# A minibinder against Rhodococcus RsbW

A phenylalanine on a strand of the target, the Rhodococcus serine/threonine-protein kinase RsbW, meets both the strand and the first helix of our 76-residue binder. The binder's strand pairs with target strands on either side, and its second helix lies across the neighbouring sheet.

Target sequence, possibly a single domain: MVLRCSSFRVIVTARAAKGAERAALGIHRSAERMAETGVNKVSARPQSTTELRVEAARDQLPIIRAVARTLAHRRGFLLTEIADITRAVDEVGAALIDAATLGSPLRCSFEVSGSAFLLTTAVTSHRGLPRYPGARWRSLEALTDRVLTTDLLGESSGEREVVVAFIKQRRGRR

Starting binder: LKITVDFPVNKDGMSPAEEALKETFREEVVELVRAAAADDDDDDVPAKKRRIPRLLVRAFRRYVRAVEEEEEEERR

In silico complex, binder last:
């Protein structure tokens, strides 16, 4: 059942562009920047983002849970939704702690905008995330509305930037 | 520079709204990675390695919001 995999995967490998290609990409950047300027002008407010950096260790999970609970409570999430969020914090945190290179911090970014609670967590890792996540990822999918994982590998260090993000929607509030 | 992006879908596949918007999201991911590769910074610079996933997560949030808007349209 779960073996058939329901994930949508995008793999991109990119290299530095030459001068002519840079000019073309510069045009794309200009168009992209114009669109972002409109968003930044009106809706992209930095105060909706909270960042937290802790040791990648299980005894730090209660701190992350406390921040997540406080932010979700202030925005009117239901107690059942907050419970789901805090369990999702445990699932993501445990997975990233297990994947983290010794000495890597666990970096967290919380964003609550509209009806959506977004948590982004990241570590530096040599191992990466498992291709077929186990029961932990199935739990994360059951607790949340959307999950994104990324695994970014540069060319020379062998170190990966591993990021897991989830979104929990507030459904009991208008 | 190599990036793998995964997000699970339910067992029955993507919803109609998700199907309608997934290609736009994929194109945005590809464009973000290509722009980052054209950047003068070394691919292994920690700030660059953190910036790219941050931008991808914002694109992901826009995708999720667009799906919700399409579903809300059905409720009217």
């Amino acid at each position: 059942m779960v073996l058939r995999c329901s994930s949508f995967r995008v793999i991109v490998t990119a290299r530095a562009a030459k001068g002519a290609e840079r000019a073309a990409l510069g045009i794309h950047r200009s168009a992209e920047r114009m669109a972002e300027t409109g968003v930044n002008k009106v809706s992209a407010r930095p105060q909706s983002t909270t960042e937290l950096r802790v040791e990648a260790a299980r005894d730090q999970l209660p701190i992350i849970r406390a921040v997540a609970r406080t932010l979700a409570h202030r925005r009117g999430f239901l107690l059942t939704e907050i419970a789901d969020i805090t369990r999702a914090v445990d699932e993501v945190g445990a997975a990233l702690i297990d994947a983290a290179t010794l000495g890597s911090p666990l970096r967290c970014s919380f964003e609550v905008s509209g009806s959506a609670f977004l948590l982004t967590t990241a570590v530096t890792s040599h191992r990466g995330l498992p291709r077929y996540p186990g029961a932990r990822w199935r739990s994360l999918e059951a607790l949340t509305d959307r999950v994104l994982t990324t695994d970014l590998l540069g060319e020379s260090s062998g170190e990966r930037e591993v990021v897991v993000a989830f979104i929990k929607q507030r459904r009991g509030r208008r | 520079l190599k990036i793998t992006v995964d997000f699970p879908v339910n067992k029955d596949g993507m919803s109609p709204a998700e199907e309608a918007l997934k290609e736009t999201f994929r194109e945005e991911v590809v464009e973000l990675v290509r722009a980052a590769a054209a950047d003068d910074d070394d691919d292994d610079v920690p700030a660059k390695k953190r910036r790219i996933p941050r931008l991808l997560v914002r694109a992901f949030r826009r995708y999720v919001r667009a799906v919700e808007e399409e579903e809300e349209e059905e409720r009217r």

Every structure and binding effect here is computed, not measured. Each round mutates the template, meaning the best design so far.

## The two helices

Round 1 is E18S+E68A. In the binder's first helix, E18 forms a salt bridge with target R146; in the second, E68 hydrogen-bonds to target Q169. The result is likely a far poorer binder than the template. No reliable pose emerges, so losing these polar links is only a possible cause, and neither mutation can be singled out.

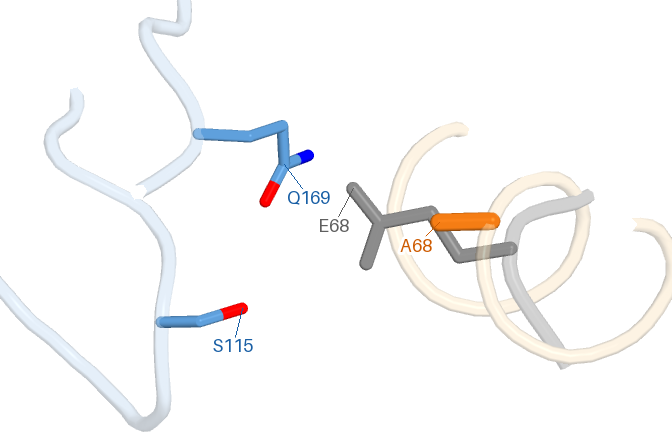
E68A overlaid on the template's pose near target S115 and Q169, with the old side chain gray, the new one orange and target residues blue. Each close-up shows one of several predicted models, with close polar atoms joined by dashes; a bond that most other predictions lack is treated as absent in the text.

Round 2 is K22Y, at a first-helix lysine resting against target F8. This variant is predicted to be a much stronger binder and becomes the template. Y22 also lies against F8, and an aromatic ring probably suits that partner better than a flexible, charged chain. The gain comes despite the binder's strand losing some backbone hydrogen bonds.

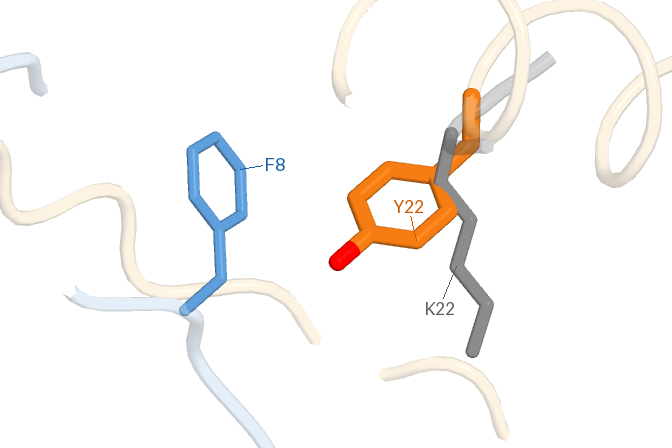
K22Y beside target F8, with the old binder overlaid on the new pose.

Round 3 introduces R34E farther along that helix, where the arginine leans on target E21. We see steady predicted binding and keep the template. E34 only grazes target L25, suggesting that the arginine's contact contributes little.

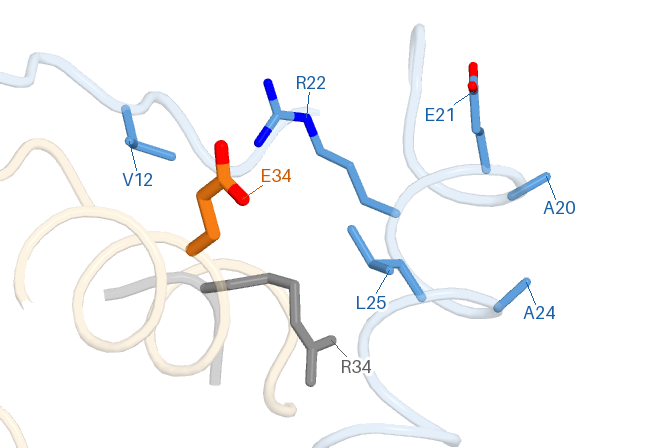
R34E near target E21 and L25.

## The strand and its surroundings

Round 4 is L1M+E28D. The binder's terminal L1 brushes target residues including A14 and E155, while first-helix E28 has no lasting contact. This is likely a poorer binder, and we drop it. M1 makes backbone hydrogen bonds to target A14 and E155 and touches L152, and D28 remains unengaged. These contacts do not explain the loss.

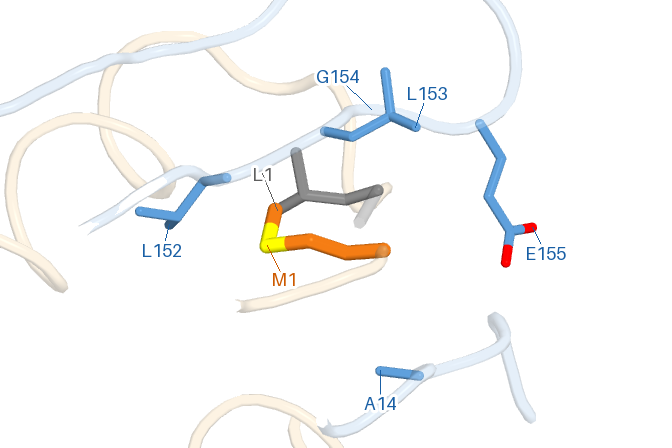
L1M near target A14, L152 and E155.

Round 5 is P8H+R34E. P8, in the binder's strand, sits against target E141, and R34 against target E21. This variant is predicted to bind more strongly, and both mutations enter the template. H8 touches target C5 and E141, hydrogen-bonds to S7 and pairs its backbone with V147. Binder I3 and V5 also regain their strand pairing. Since R34E alone was neutral, P8H probably drives the gain: histidine supplies the backbone NH that proline lacks.

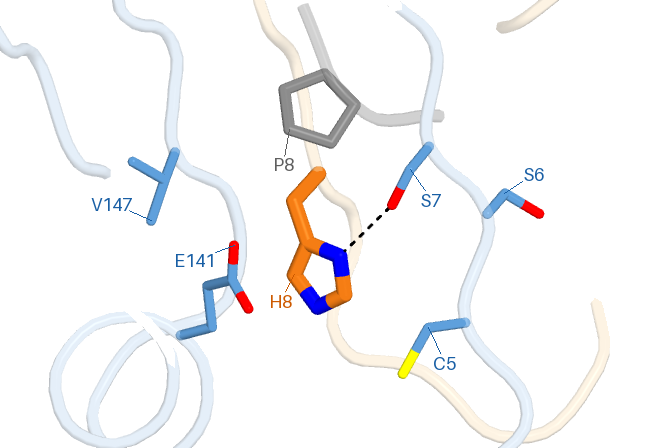
P8H among target C5, S7, E141 and V147.

Round 6 introduces K2R+Y63D. Binder K2 pairs through its backbone with target L153, while second-helix Y63 rests on and hydrogen-bonds to target R146. Predicted binding is far looser, so the template stays. R2 keeps the pairing, and D63 forms a salt bridge with R146. That bridge may be poor compensation for the ring, though this round cannot separate the mutations.

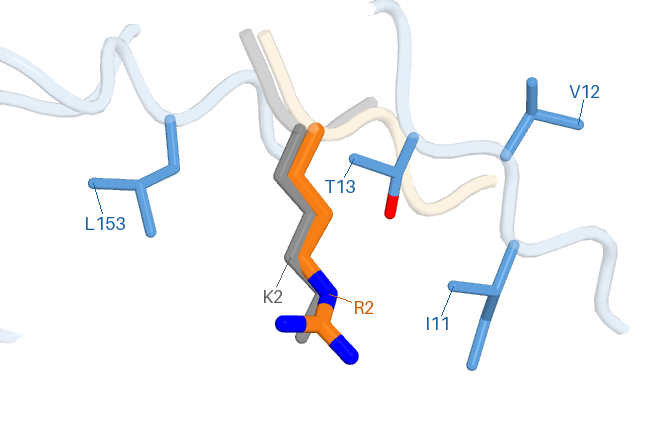
K2R near target I11, T13 and L153.

Round 7 is F25E, at a first-helix ring lying against target F8. This is likely a far poorer binder and is discarded. E25 loses that contact and scarcely reaches target R146. A carboxylate, costly to strip of water, presumably cannot replace nonpolar packing around F8.

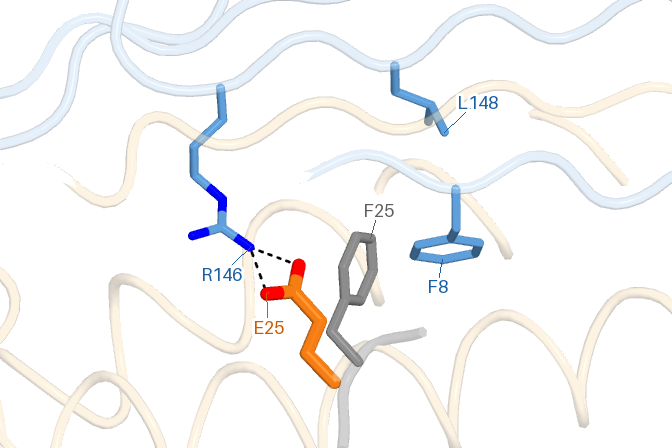
F25E near target F8, R146 and L148.

Round 8 takes K2R alone, again at the strand position paired with target L153. The variant is no different from the template in predicted binding and is not kept. The backbone bond survives, as it needs no particular side chain. This points to Y63D as the trouble in round 6.

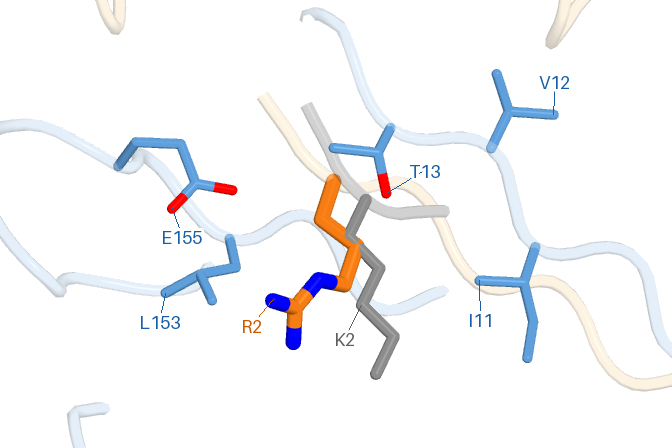
K2R near target T13, L153 and E155.

## The helices and the face of the sheet

Round 9 introduces E31R at a first-helix position with no stable target contact. Modelled binding holds steady, and the template is unchanged. R31 finds no lasting partner either, which probably explains why reversing the charge matters so little.

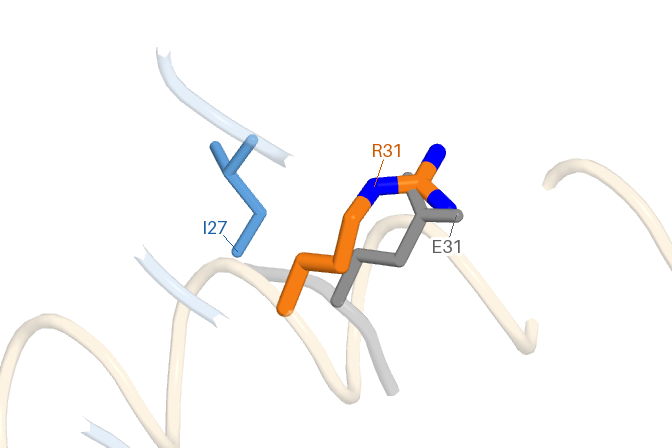
E31R with target I27.

Round 10 is V67P, where the binder's second helix just grazes target R146. This is likely a far poorer binder, and we set it aside. P67 has no persistent target contact. Losing so light a touch seems insufficient as a cause; more plausibly, proline disrupts the helix that carries F60 and Y63.

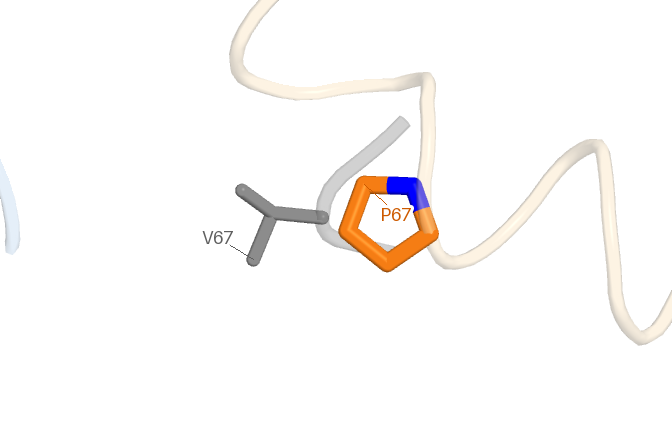
V67P, with the old binder overlaid on the new pose.

Round 11 is K49R. Early in the second helix, K49 hydrogen-bonds to target S157 and the backbone of E159. The variant is predicted to bind about as well as the template, which stays. R49 instead lies on target L152 and forms a salt bridge with E159, apparently an even trade.

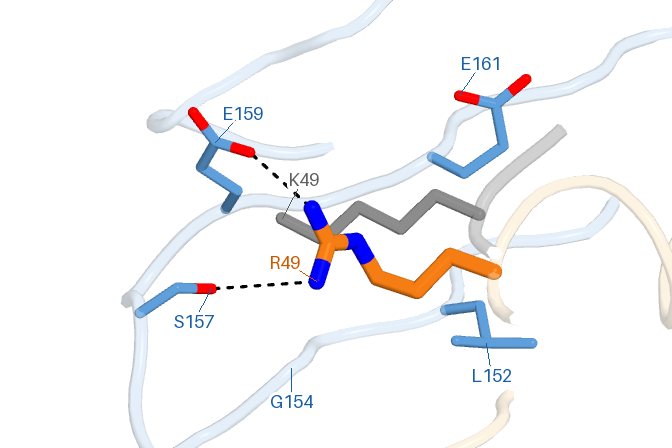
K49R near target L152, S157 and E159.

Round 12 introduces A37V+F60M. First-helix A37 touches target V12 and A14, while second-helix F60 covers target L118, R146, L148, A165 and I167. We see steady predicted binding and keep neither mutation. V37 adds target T13, and M60 retains L148 and I167. Both remain nonpolar, which may be enough, although opposing effects could cancel.

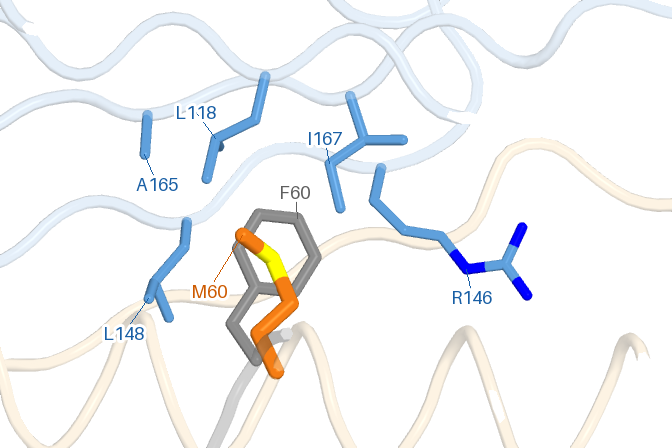
F60M over target L118, R146, L148, A165 and I167.

Round 13 is V64E, at a second-helix valine resting on target I167. It is likely on par with the template and is not adopted. E64 keeps that contact, hydrogen-bonds to target Q169 and forms a salt bridge with R146. Meanwhile binder Y63 loses its hydrogen bond to R146, which may offset the additions.

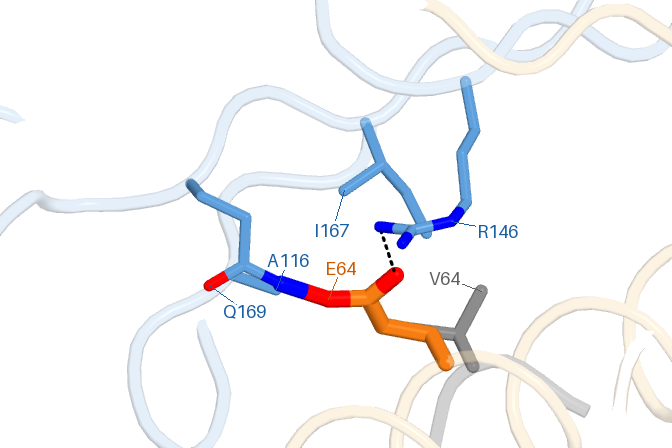
V64E near target R146, I167 and Q169.

Round 14 takes Y63D alone, replacing the ring that rests on and hydrogen-bonds to target R146. This variant is predicted to be a much weaker binder and is dropped. Its pose is too uncertain to assign contacts. Together with round 6, it suggests that tyrosine's broad contact with the arginine matters more than an opposite charge; aspartate also favors helices less.

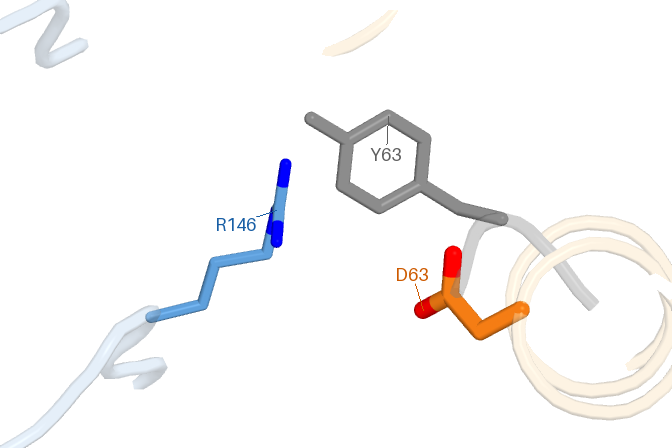
Y63D overlaid on the template's pose beside target R146.

Round 15 introduces V33S, where the first helix meets target V10 and V12. Predicted binding stays level, so the template stands. S33 still touches V12, and binder V29 picks up V10, perhaps making up for the smaller side chain.

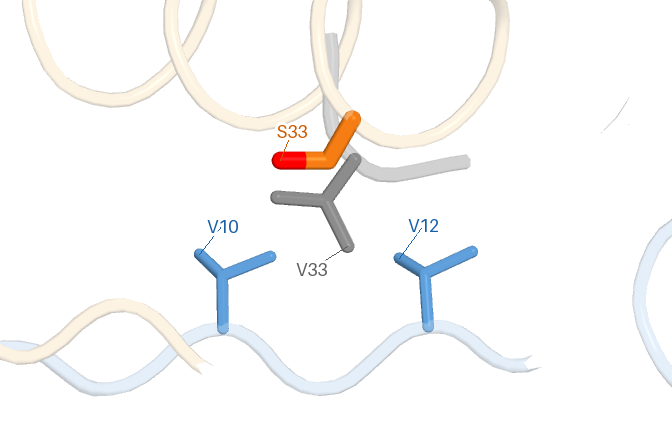
V33S near target V10 and V12.

## The whole interface

The best design, from round 5, carries P8H+K22Y+R34E and is predicted to bind far better than the starting binder, with a confidently modelled interface.

Final binder: LKITVDFHVNKDGMSPAEEALYETFREEVVELVEAAAADDDDDDVPAKKRRIPRLLVRAFRRYVRAVEEEEEEERR

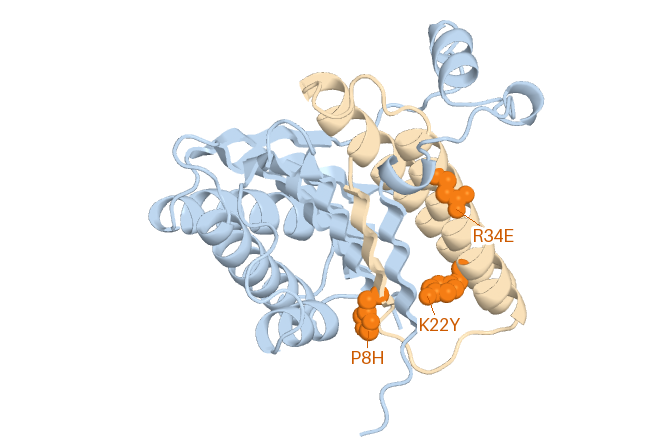
The final complex, with the target pale blue, the binder pale orange and the changed side chains as orange spheres.

The predictions favor a binder strand that pairs with the target on both sides, with histidine rather than proline at binder position 8, opposite target V147. They favor aromatic side chains at binder positions 22 and 25 around target F8, and tyrosine at 63 against target R146. Binder position 60 covers target L148 and I167 with a large nonpolar side chain, either phenylalanine or, alongside A37V, methionine.

Binder positions 2, 31, 33, 34, 49 and 64 tolerate the substitutions tried, and new salt bridges at 49 and 64 bring no predicted gain. The predictions argue against acidic replacements for the rings at 25 and 63, proline at 67 in the second helix, and the pairs E18S+E68A and, less strongly, L1M+E28D.